The target was PotA, the bacterial spermidine/putrescine import ATP-binding protein.

Its sequence: MVSVKFESVTKILGQSRAVDNLSLEIGAGELFFLLGPSGCGKTTALRTVAGFYTPDEGRIFFNRQDQSRVPPHKRNTGMVFQNYALWPHMDVRSNIAYGLKMRHVSQVDKENRVKVALEIVHMQAYAERMPNQLSGGQQQRVALARALVIEPDVVLLDEPLSNLDAKLRVEMRTQIKEIHRKIGRTMIYVTHDQAEALSMADRIAVMRRGRLVQVGTPHELYTRPESAFVAEFIGGTNLLRGTLEEVGDLLTVRTQVGIVRAKNGVKGLGRGEPVFCSVRPESLRLKPAGESSGITSSDLTNELIGEVQSMMYLGDNEQYSLRLADSAIVRAVEYNPPTRKTKVGDRLALQFDPQAVVVLPQEELGD

The starting 72-residue minibinder: MDFEIAIKIMKKLLKKLKDNPGNGGDIEQIDNQFFQIFYQAALLSDDDDDDDDDLEEIDKLHKEFQKVFENI

Predicted complex (target, then binder):
Amino acid sequence: MVSVKFESVTKILGQSRAVDNLSLEIGAGELFFLLGPSGCGKTTALRTVAGFYTPDEGRIFFNRQDQSRVPPHKRNTGMVFQNYALWPHMDVRSNIAYGLKMRHVSQVDKENRVKVALEIVHMQAYAERMPNQLSGGQQQRVALARALVIEPDVVLLDEPLSNLDAKLRVEMRTQIKEIHRKIGRTMIYVTHDQAEALSMADRIAVMRRGRLVQVGTPHELYTRPESAFVAEFIGGTNLLRGTLEEVGDLLTVRTQVGIVRAKNGVKGLGRGEPVFCSVRPESLRLKPAGESSGITSSDLTNELIGEVQSMMYLGDNEQYSLRLADSAIVRAVEYNPPTRKTKVGDRLALQFDPQAVVVLPQEELGD
Amino acid sequence: MDFEIAIKIMKKLLKKLKDNPGNGGDIEQIDNQFFQIFYQAALLSDDDDDDDDDLEEIDKLHKEFQKVFENI
Repeated sequence: MVSVKFESVTKILGQSRAVDNLSLEIGAGELFFLLGPSGCGKTTALRTVAGFYTPDEGRIFFNRQDQSRVPPHKRNTGMVFQNYALWPHMDVRSNIAYGLKMRHVSQVDKENRVKVALEIVHMQAYAERMPNQLSGGQQQRVALARALVIEPDVVLLDEPLSNLDAKLRVEMRTQIKEIHRKIGRTMIYVTHDQAEALSMADRIAVMRRGRLVQVGTPHELYTRPESAFVAEFIGGTNLLRGTLEEVGDLLTVRTQVGIVRAKNGVKGLGRGEPVFCSVRPESLRLKPAGESSGITSSDLTNELIGEVQSMMYLGDNEQYSLRLADSAIVRAVEYNPPTRKTKVGDRLALQFDPQAVVVLPQEELGD
Repeated sequence: MDFEIAIKIMKKLLKKLKDNPGNGGDIEQIDNQFFQIFYQAALLSDDDDDDDDDLEEIDKLHKEFQKVFENI
């Protein structure tokens, strides 16, 4: 297994800087995700690692060895395609063994490697099946086994779950994560689906418009976004517009609906700057407006008043959309919802702790 | 897949890219298909025989495809 490093990589496709000065390090044995909207550069970055694109600027390294001009077939990568790319005239065993033909291994070793690969993906019983006899999820497992059987230094997964129905996607996420833990190989996984990235990744690079926006663990990106784009793209959030008034142990932000106190903020924000306060829907505690809790008069607890616009009961949680005094809409989610008789039109207090607020620079949100 | 089939498919995709690629989504599909076929054909290149005429043809097609694609 190897580390992979992008060193100031730029790739121009037509008139577009499809990858724009990308610097990124992927650790040996990491399940690393490239995440972002369509056109963000993630696929171009993956193909540059595979050697199908040569950087126009910068370099790519595997374990400190410059790979930038190494042809694809000499990079020792294994590829899993969005459409699986199985050979329709070969059975499962033959599909998996395909790359071993070119690896100069004995027939006994080929048979053993194919057996191990089938076992890793739980397809032992299907070795003699043809691809047209397999479900989409089974075809994906065979494609993964084929990529793994050559013992690649880096496994490249290009939106591997995008063609699967929702139920199969959930099942395959768990299986790919288990397979990665078992084999310990460096994997680069490209997706636009934040649920895949959050649930599976060791670390995630969020990309936008060809550039790296933020890198971190799922937890770091969710709890400490560095931009409104990341905050909104990863899991969704409420963004309250305001002006940063005080910077100290707490940040104080003046909004049209009141003062918001925050424990966290991006470095370098100064007094008077326009900001967003990011608050996740699950961090909002809902109470009837005007109810004296008698127990919640903390100077540090934030409180806003909202009118219920819509409600959606989902069993283990209930989702709310509420209108604030400035007509902004916020979303709240209650897990294990109480048997409270909340109705559309009700006024609720939205309480949240300063620790749940991240202050971010204002930016234009969109492609 | 053998080299002959891969080369035939790659030539068809290259011609489609040159002549009538369609919209941006169609161009992306052509590029994805070409990348897939090239990668699969590259797996037929073994470490012992890098002088294969078929590998040279696949590399030539790849370079030509990239040149055309980058100028769209």

Every structure and outcome here was predicted by computer, and none was confirmed by experiment.

The first variant made two changes to the binder, Phe35→Tyr + His62→Gln. Phe35, in helix 2, lay against the target's Arg47, Phe52, Met79 and Phe81, while His62, in helix 3, touched Phe52 and hydrogen-bonded to its backbone. The predicted consequence was stronger binding, and this became the current lead. Tyr35 now sat against the target's Arg47, Phe52 and Tyr53, and Gln62 only grazed the surface. The hydroxyl may have suited the polar rim of this patch, though neither change was tested alone.

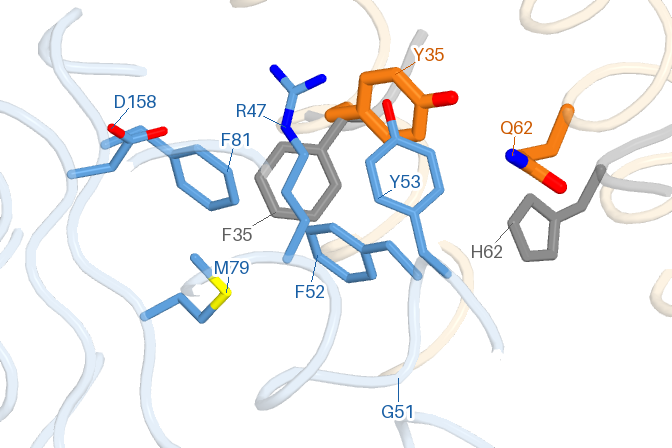
Phe35→Tyr + His62→Gln near target Arg47, Phe52 and Tyr53, with old side chains gray, new ones orange and target residues blue. Each close-up shows one of several predicted models, with close polar atoms joined by dashes; the text follows the consensus of the predictions, so the two can differ.

Next came Tyr39→Arg + Asp46→Gly. Tyr39, in helix 2, touched the target's Phe52, Met79 and Phe81 and hydrogen-bonded to the backbone of Thr77 and Met79. The binder's loop residue Asp46 contacted target Met102 and His104. Modelled binding afterwards was far worse than that of the current lead. The binder could not be placed reliably, leaving no contacts to interpret. A charge in a largely nonpolar site was a plausible cause, as was a looser loop.

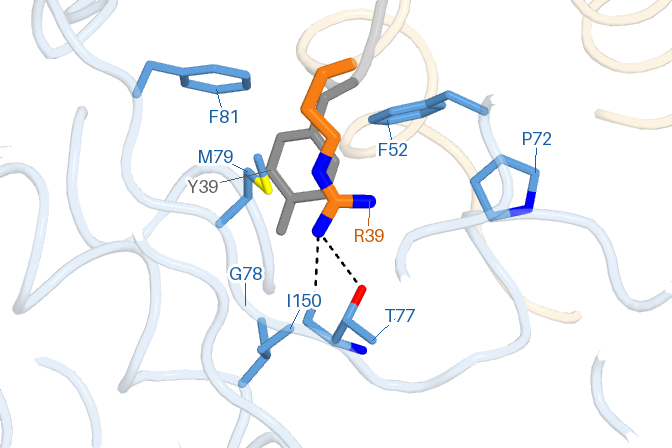
Tyr39→Arg near target Phe52, Thr77, Met79 and Phe81.

In Ile9→Val + Gln36→Met, the helix 1 isoleucine had no lasting target contact, while Gln36, in helix 2, touched the target's Phe81 and Ala85 and hydrogen-bonded to the Asn83 backbone. This variant was predicted to bind about as tightly as the current lead, and was not kept. Methionine still reached Phe81 and Ala85, suggesting that the hydrogen bond was dispensable.

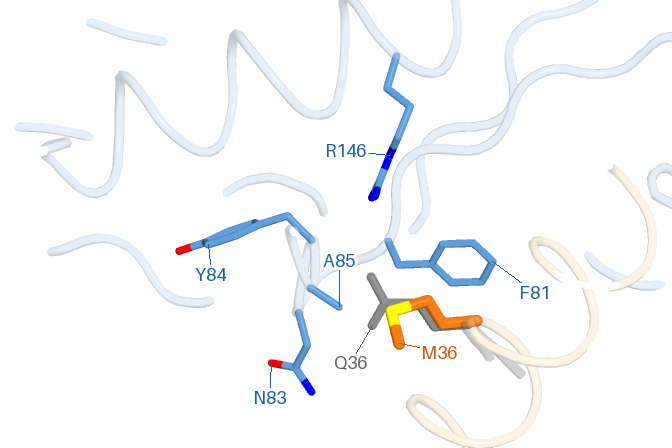
Gln36→Met near target Phe81, Asn83 and Ala85.

Ser45→Leu + Gln66→Phe replaced a loop serine beside the target's His73 and a helix 3 glutamine resting on the target's Leu13 and Tyr53. Once these changes were made, the computed interaction was strengthened, and both were carried forward. Leu45 stayed on His73, and Phe66 added target Lys11 to the glutamine's partners. Larger nonpolar side chains probably covered these surfaces better, although their separate shares were unknown.

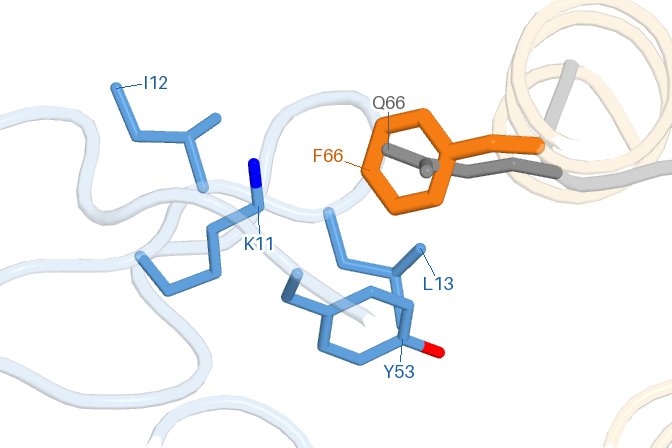
Gln66→Phe near target Lys11, Leu13 and Tyr53.

Both changes in Asn32→Asp + Phe38→Leu fell in helix 2. Asn32 had hydrogen-bonded to the target's Arg47, and Phe38 had spanned the target's Phe52 and Pro72. The consequence was greatly weakened predicted binding, so the current lead stood. Asp32 formed a salt bridge with Arg47, but Leu38 no longer reached Pro72. The lost packing may have mattered, and the salt bridge may not have repaid the cost of stripping water from a charge.

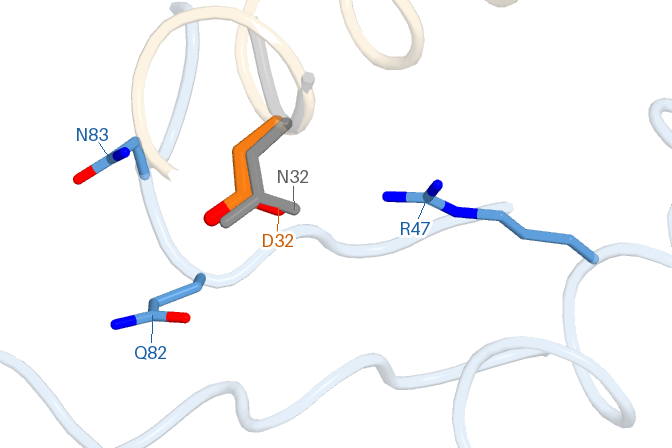
Asn32→Asp near target Arg47, Gln82 and Asn83.

Asn32→Asp + Glu70→Tyr paired the same change beside Arg47 with one in helix 3, where Glu70 touched the target's Leu13 and Gly14 and hydrogen-bonded to the Gly14 backbone. Expected binding was far worse than that of the current lead. The salt bridge formed again, while Tyr70 kept Leu13 and traded Gly14 for a hydrogen bond to target Tyr53. Two setbacks now shared Asp32, which cast suspicion on a second negative charge beside the binder's Asp31 without proving it responsible.

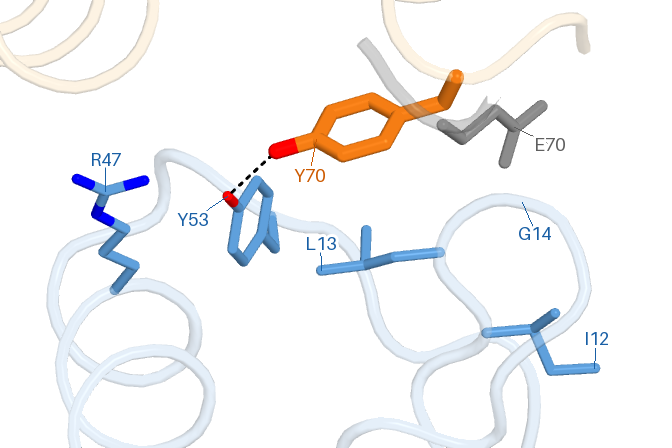
Glu70→Tyr near target Leu13, Gly14 and Tyr53.

Back in helix 2 came Tyr35→Phe + Ile37→Ser. Tyr35 had rested on the target's Arg47, Phe52 and Tyr53, and Ile37 had only brushed target Trp87. This variant was predicted to bind far less tightly than the current lead. Phe35 left Tyr53 for target Ala50, Met79 and Phe81, the binder's Tyr39 lost its hydrogen bond to Met79, and Ser37 made no stable contact. That fitted a preference for tyrosine at 35, but serine might also have destabilized the helix.

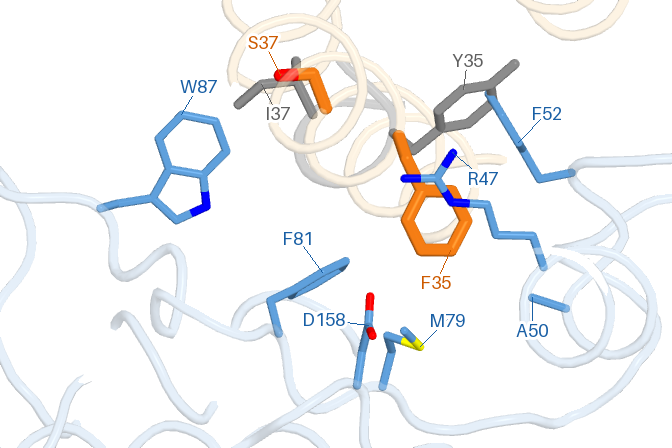
Tyr35→Phe + Ile37→Ser near target Arg47, Phe52, Phe81 and Trp87.

Leu45→Lys + Asp46→Ser altered the binder's loop, where Leu45 leaned on target His73 and Asp46 hydrogen-bonded to target His104. With both in place, the modelled interaction was undermined, and the variant was dropped. The new residues merely skimmed the target's His73 and Met102. Losing either the nonpolar contact or the hydrogen bond could have explained the decline.

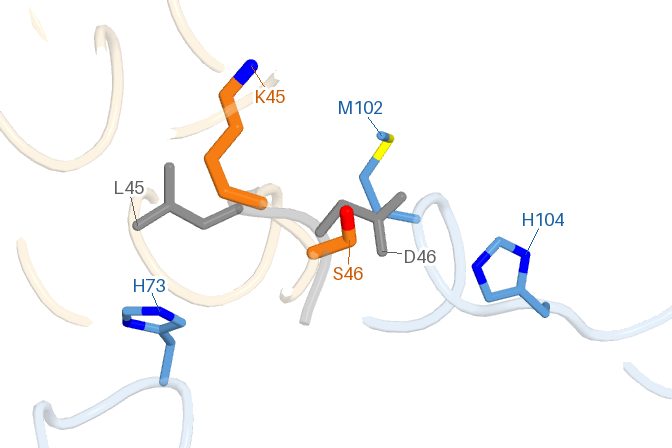
Leu45→Lys + Asp46→Ser near target His73, Met102 and His104.

Tyr39→Asp + Gln62→Glu introduced two acids. In the current lead, Tyr39 lay among the target's Phe52, Gly78, Met79 and Phe81 and made its backbone hydrogen bonds, while Gln62 bonded to the Phe52 backbone. The predicted consequence was much weaker binding, and neither change was kept. No dependable arrangement of the complex emerged. Both charges had now fared badly at position 39, suggesting a need for the aromatic ring, though each came with a second change.

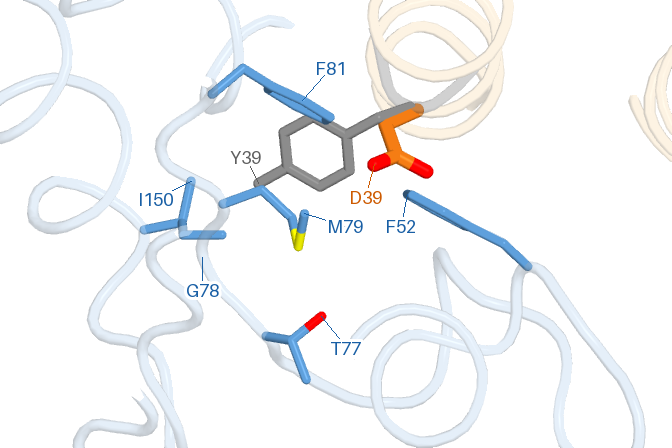
Tyr39→Asp, laid onto the earlier design's pose, near target Phe52, Met79 and Phe81.

Then came Ala42→Val + Leu55→Tyr. Ala42, in helix 2, scarcely reached the target's His73, on which Leu55 of helix 3 rested. Computed binding afterwards was better than that of the current lead, and this variant took its place. Val42 pressed against the target's Pro72 and His73, and Tyr55 covered both of those and Pro71. Aromatic rings often stack well on proline, and together the larger side chains probably fitted this stretch more closely.

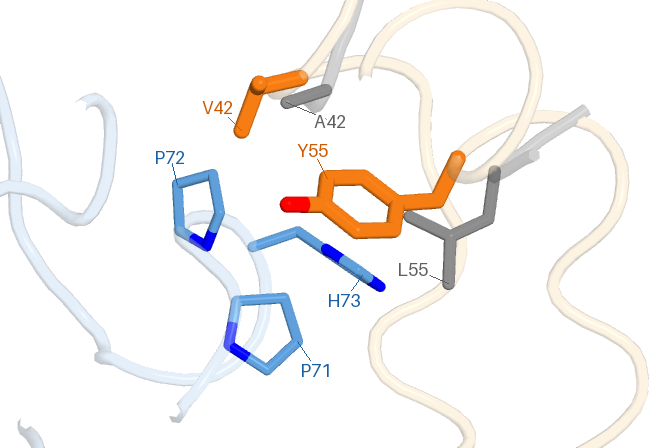
Ala42→Val + Leu55→Tyr near target Pro71, Pro72 and His73.

Leu43→Met + Tyr55→Arg exchanged that tyrosine on the prolines and His73, along with a helix 2 leucine lying on the target's Tyr98 and Gly99. The variant was expected to bind far less tightly than the current lead, and was set aside. Met43 made only glancing contact with target Met102, Arg103 and Ile150, and Arg55 found no steady partner. These flexible side chains seemed to have given up two packed patches at once.

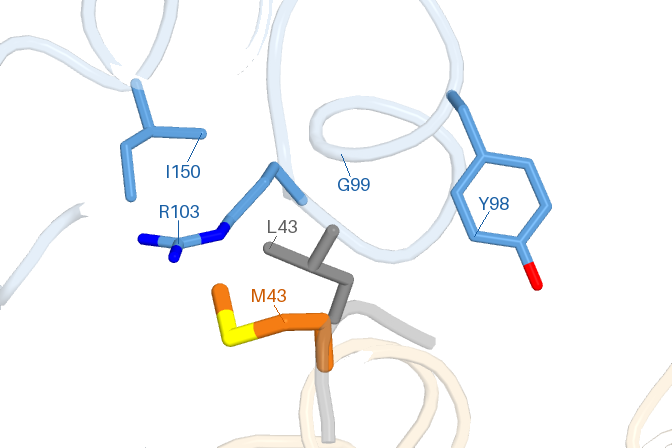
Leu43→Met near target Tyr98, Gly99, Arg103 and Ile150.

In Lys18→Ile + Phe66→Leu, the helix 1 lysine had no regular target contact, while Phe66 touched the target's Lys11, Leu13 and Tyr53. Once the changes were made, the predicted interaction was preserved, and the current lead stayed. Ile18 remained off the interface, and Leu66 kept Leu13 and Tyr53 but lost Lys11. Nonpolar bulk at 66 apparently sufficed without a ring.

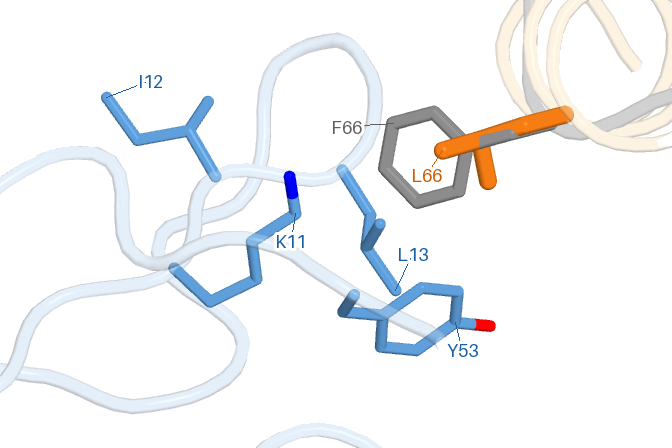
Phe66→Leu near target Lys11, Leu13 and Tyr53.

Ala6→His + Lys60→Ala changed residues in helices 1 and 3, neither of which consistently touched the target. The result was essentially unchanged modelled binding, and the pair was not adopted. His6 touched target Trp87 and hydrogen-bonded to Tyr98, while Ala60 gained nothing. The binder's Asp2 lost its contact with Tyr98, and its Gln40 lost a hydrogen bond to Trp87, so gains and losses may have cancelled.

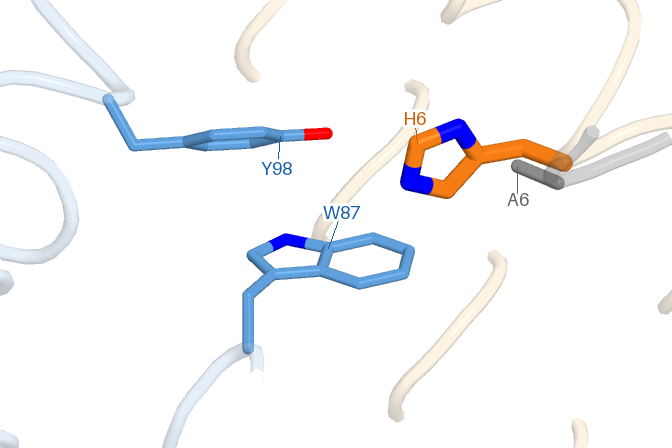
Ala6→His near target Trp87 and Tyr98.

Ala6→His + Phe66→Leu combined two earlier changes, at the unengaged alanine and at the phenylalanine on target Lys11, Leu13 and Tyr53. Predicted binding was on par with that of the current lead, which was retained. His6 again bonded to target Tyr98 as other contacts nearby were lost, and Leu66 held Leu13 and Tyr53. Both changes appeared to be simply tolerated.

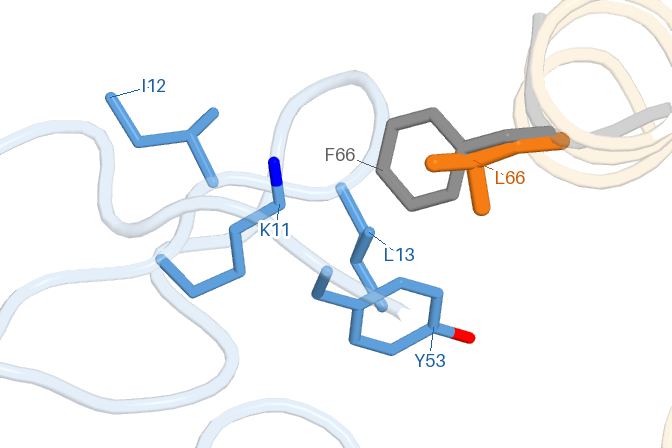
Phe66→Leu beside target Lys11, Ile12, Leu13 and Tyr53.

Ala6→His + Gln40→Ala joined the same helix 1 change to one in helix 2, where Gln40 touched the target's Trp87 and Tyr98 and hydrogen-bonded to Trp87 and the Ala85 backbone. This variant was computed to bind about as tightly as the current lead, and did not replace it. Ala40 still touched Tyr98 and bonded to it through the binder's backbone, and His6 bonded to it too. The glutamine's hydrogen bonds thus seemed dispensable, at least with His6 present.

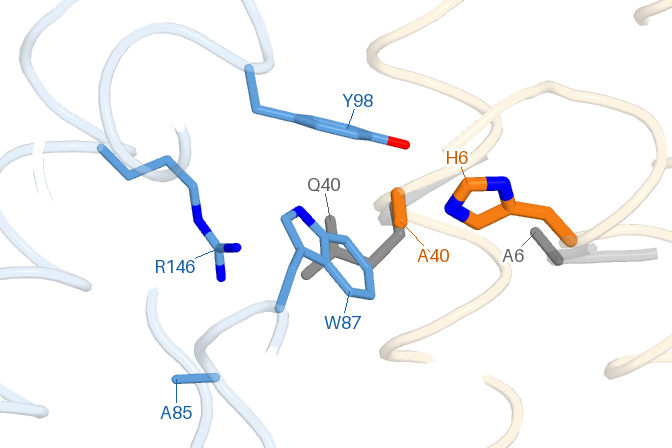
Ala6→His + Gln40→Ala near target Ala85, Trp87 and Tyr98.

The best design overall carried Phe35→Tyr + Ala42→Val + Ser45→Leu + Leu55→Tyr + His62→Gln + Gln66→Phe. It was predicted to bind far better than the starting design, with a confidently modelled interface.

Its sequence: MDFEIAIKIMKKLLKKLKDNPGNGGDIEQIDNQFYQIFYQAVLLLDDDDDDDDDYEEIDKLQKEFFKVFENI

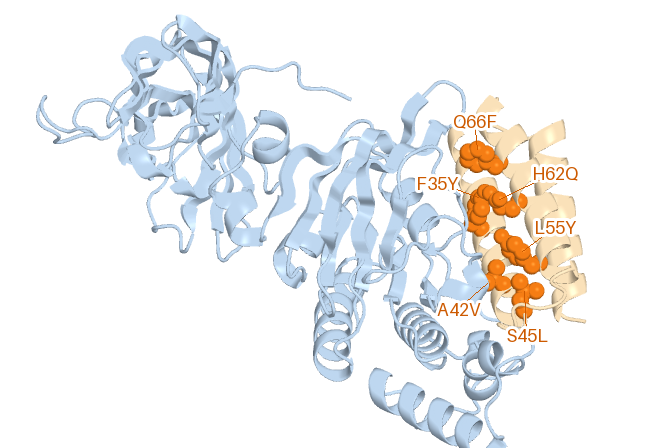
The whole final complex, with the target pale blue, the binder pale orange and the changed side chains as orange spheres.

So what did PotA want from a binder? The predictions favored an aromatic center on helix 2, with Tyr35, Phe38 and Tyr39 gathered around the target's Phe52, and Tyr39 also bonding to the target's backbone. Around it, they favored close packing: valine at 42, leucine at 45 and tyrosine at 55 along target Pro71 to His73, leucine at 43 on target Tyr98, and phenylalanine or leucine at 66 on target Leu13 and Tyr53. The binder's Asp31, Asp46, Gln62 and Glu70 supplied polar links, while its glutamines at 36 and 40 appeared replaceable.

The predictions went against variants with a charge at 39, 45 or 55, aspartate at 32, or a smaller side chain at 38, even when a new salt bridge appeared. Because changes always came in pairs, these preferences remained inferences, but together they favored keeping the target's aromatic and proline surfaces covered with well-fitting, uncharged side chains.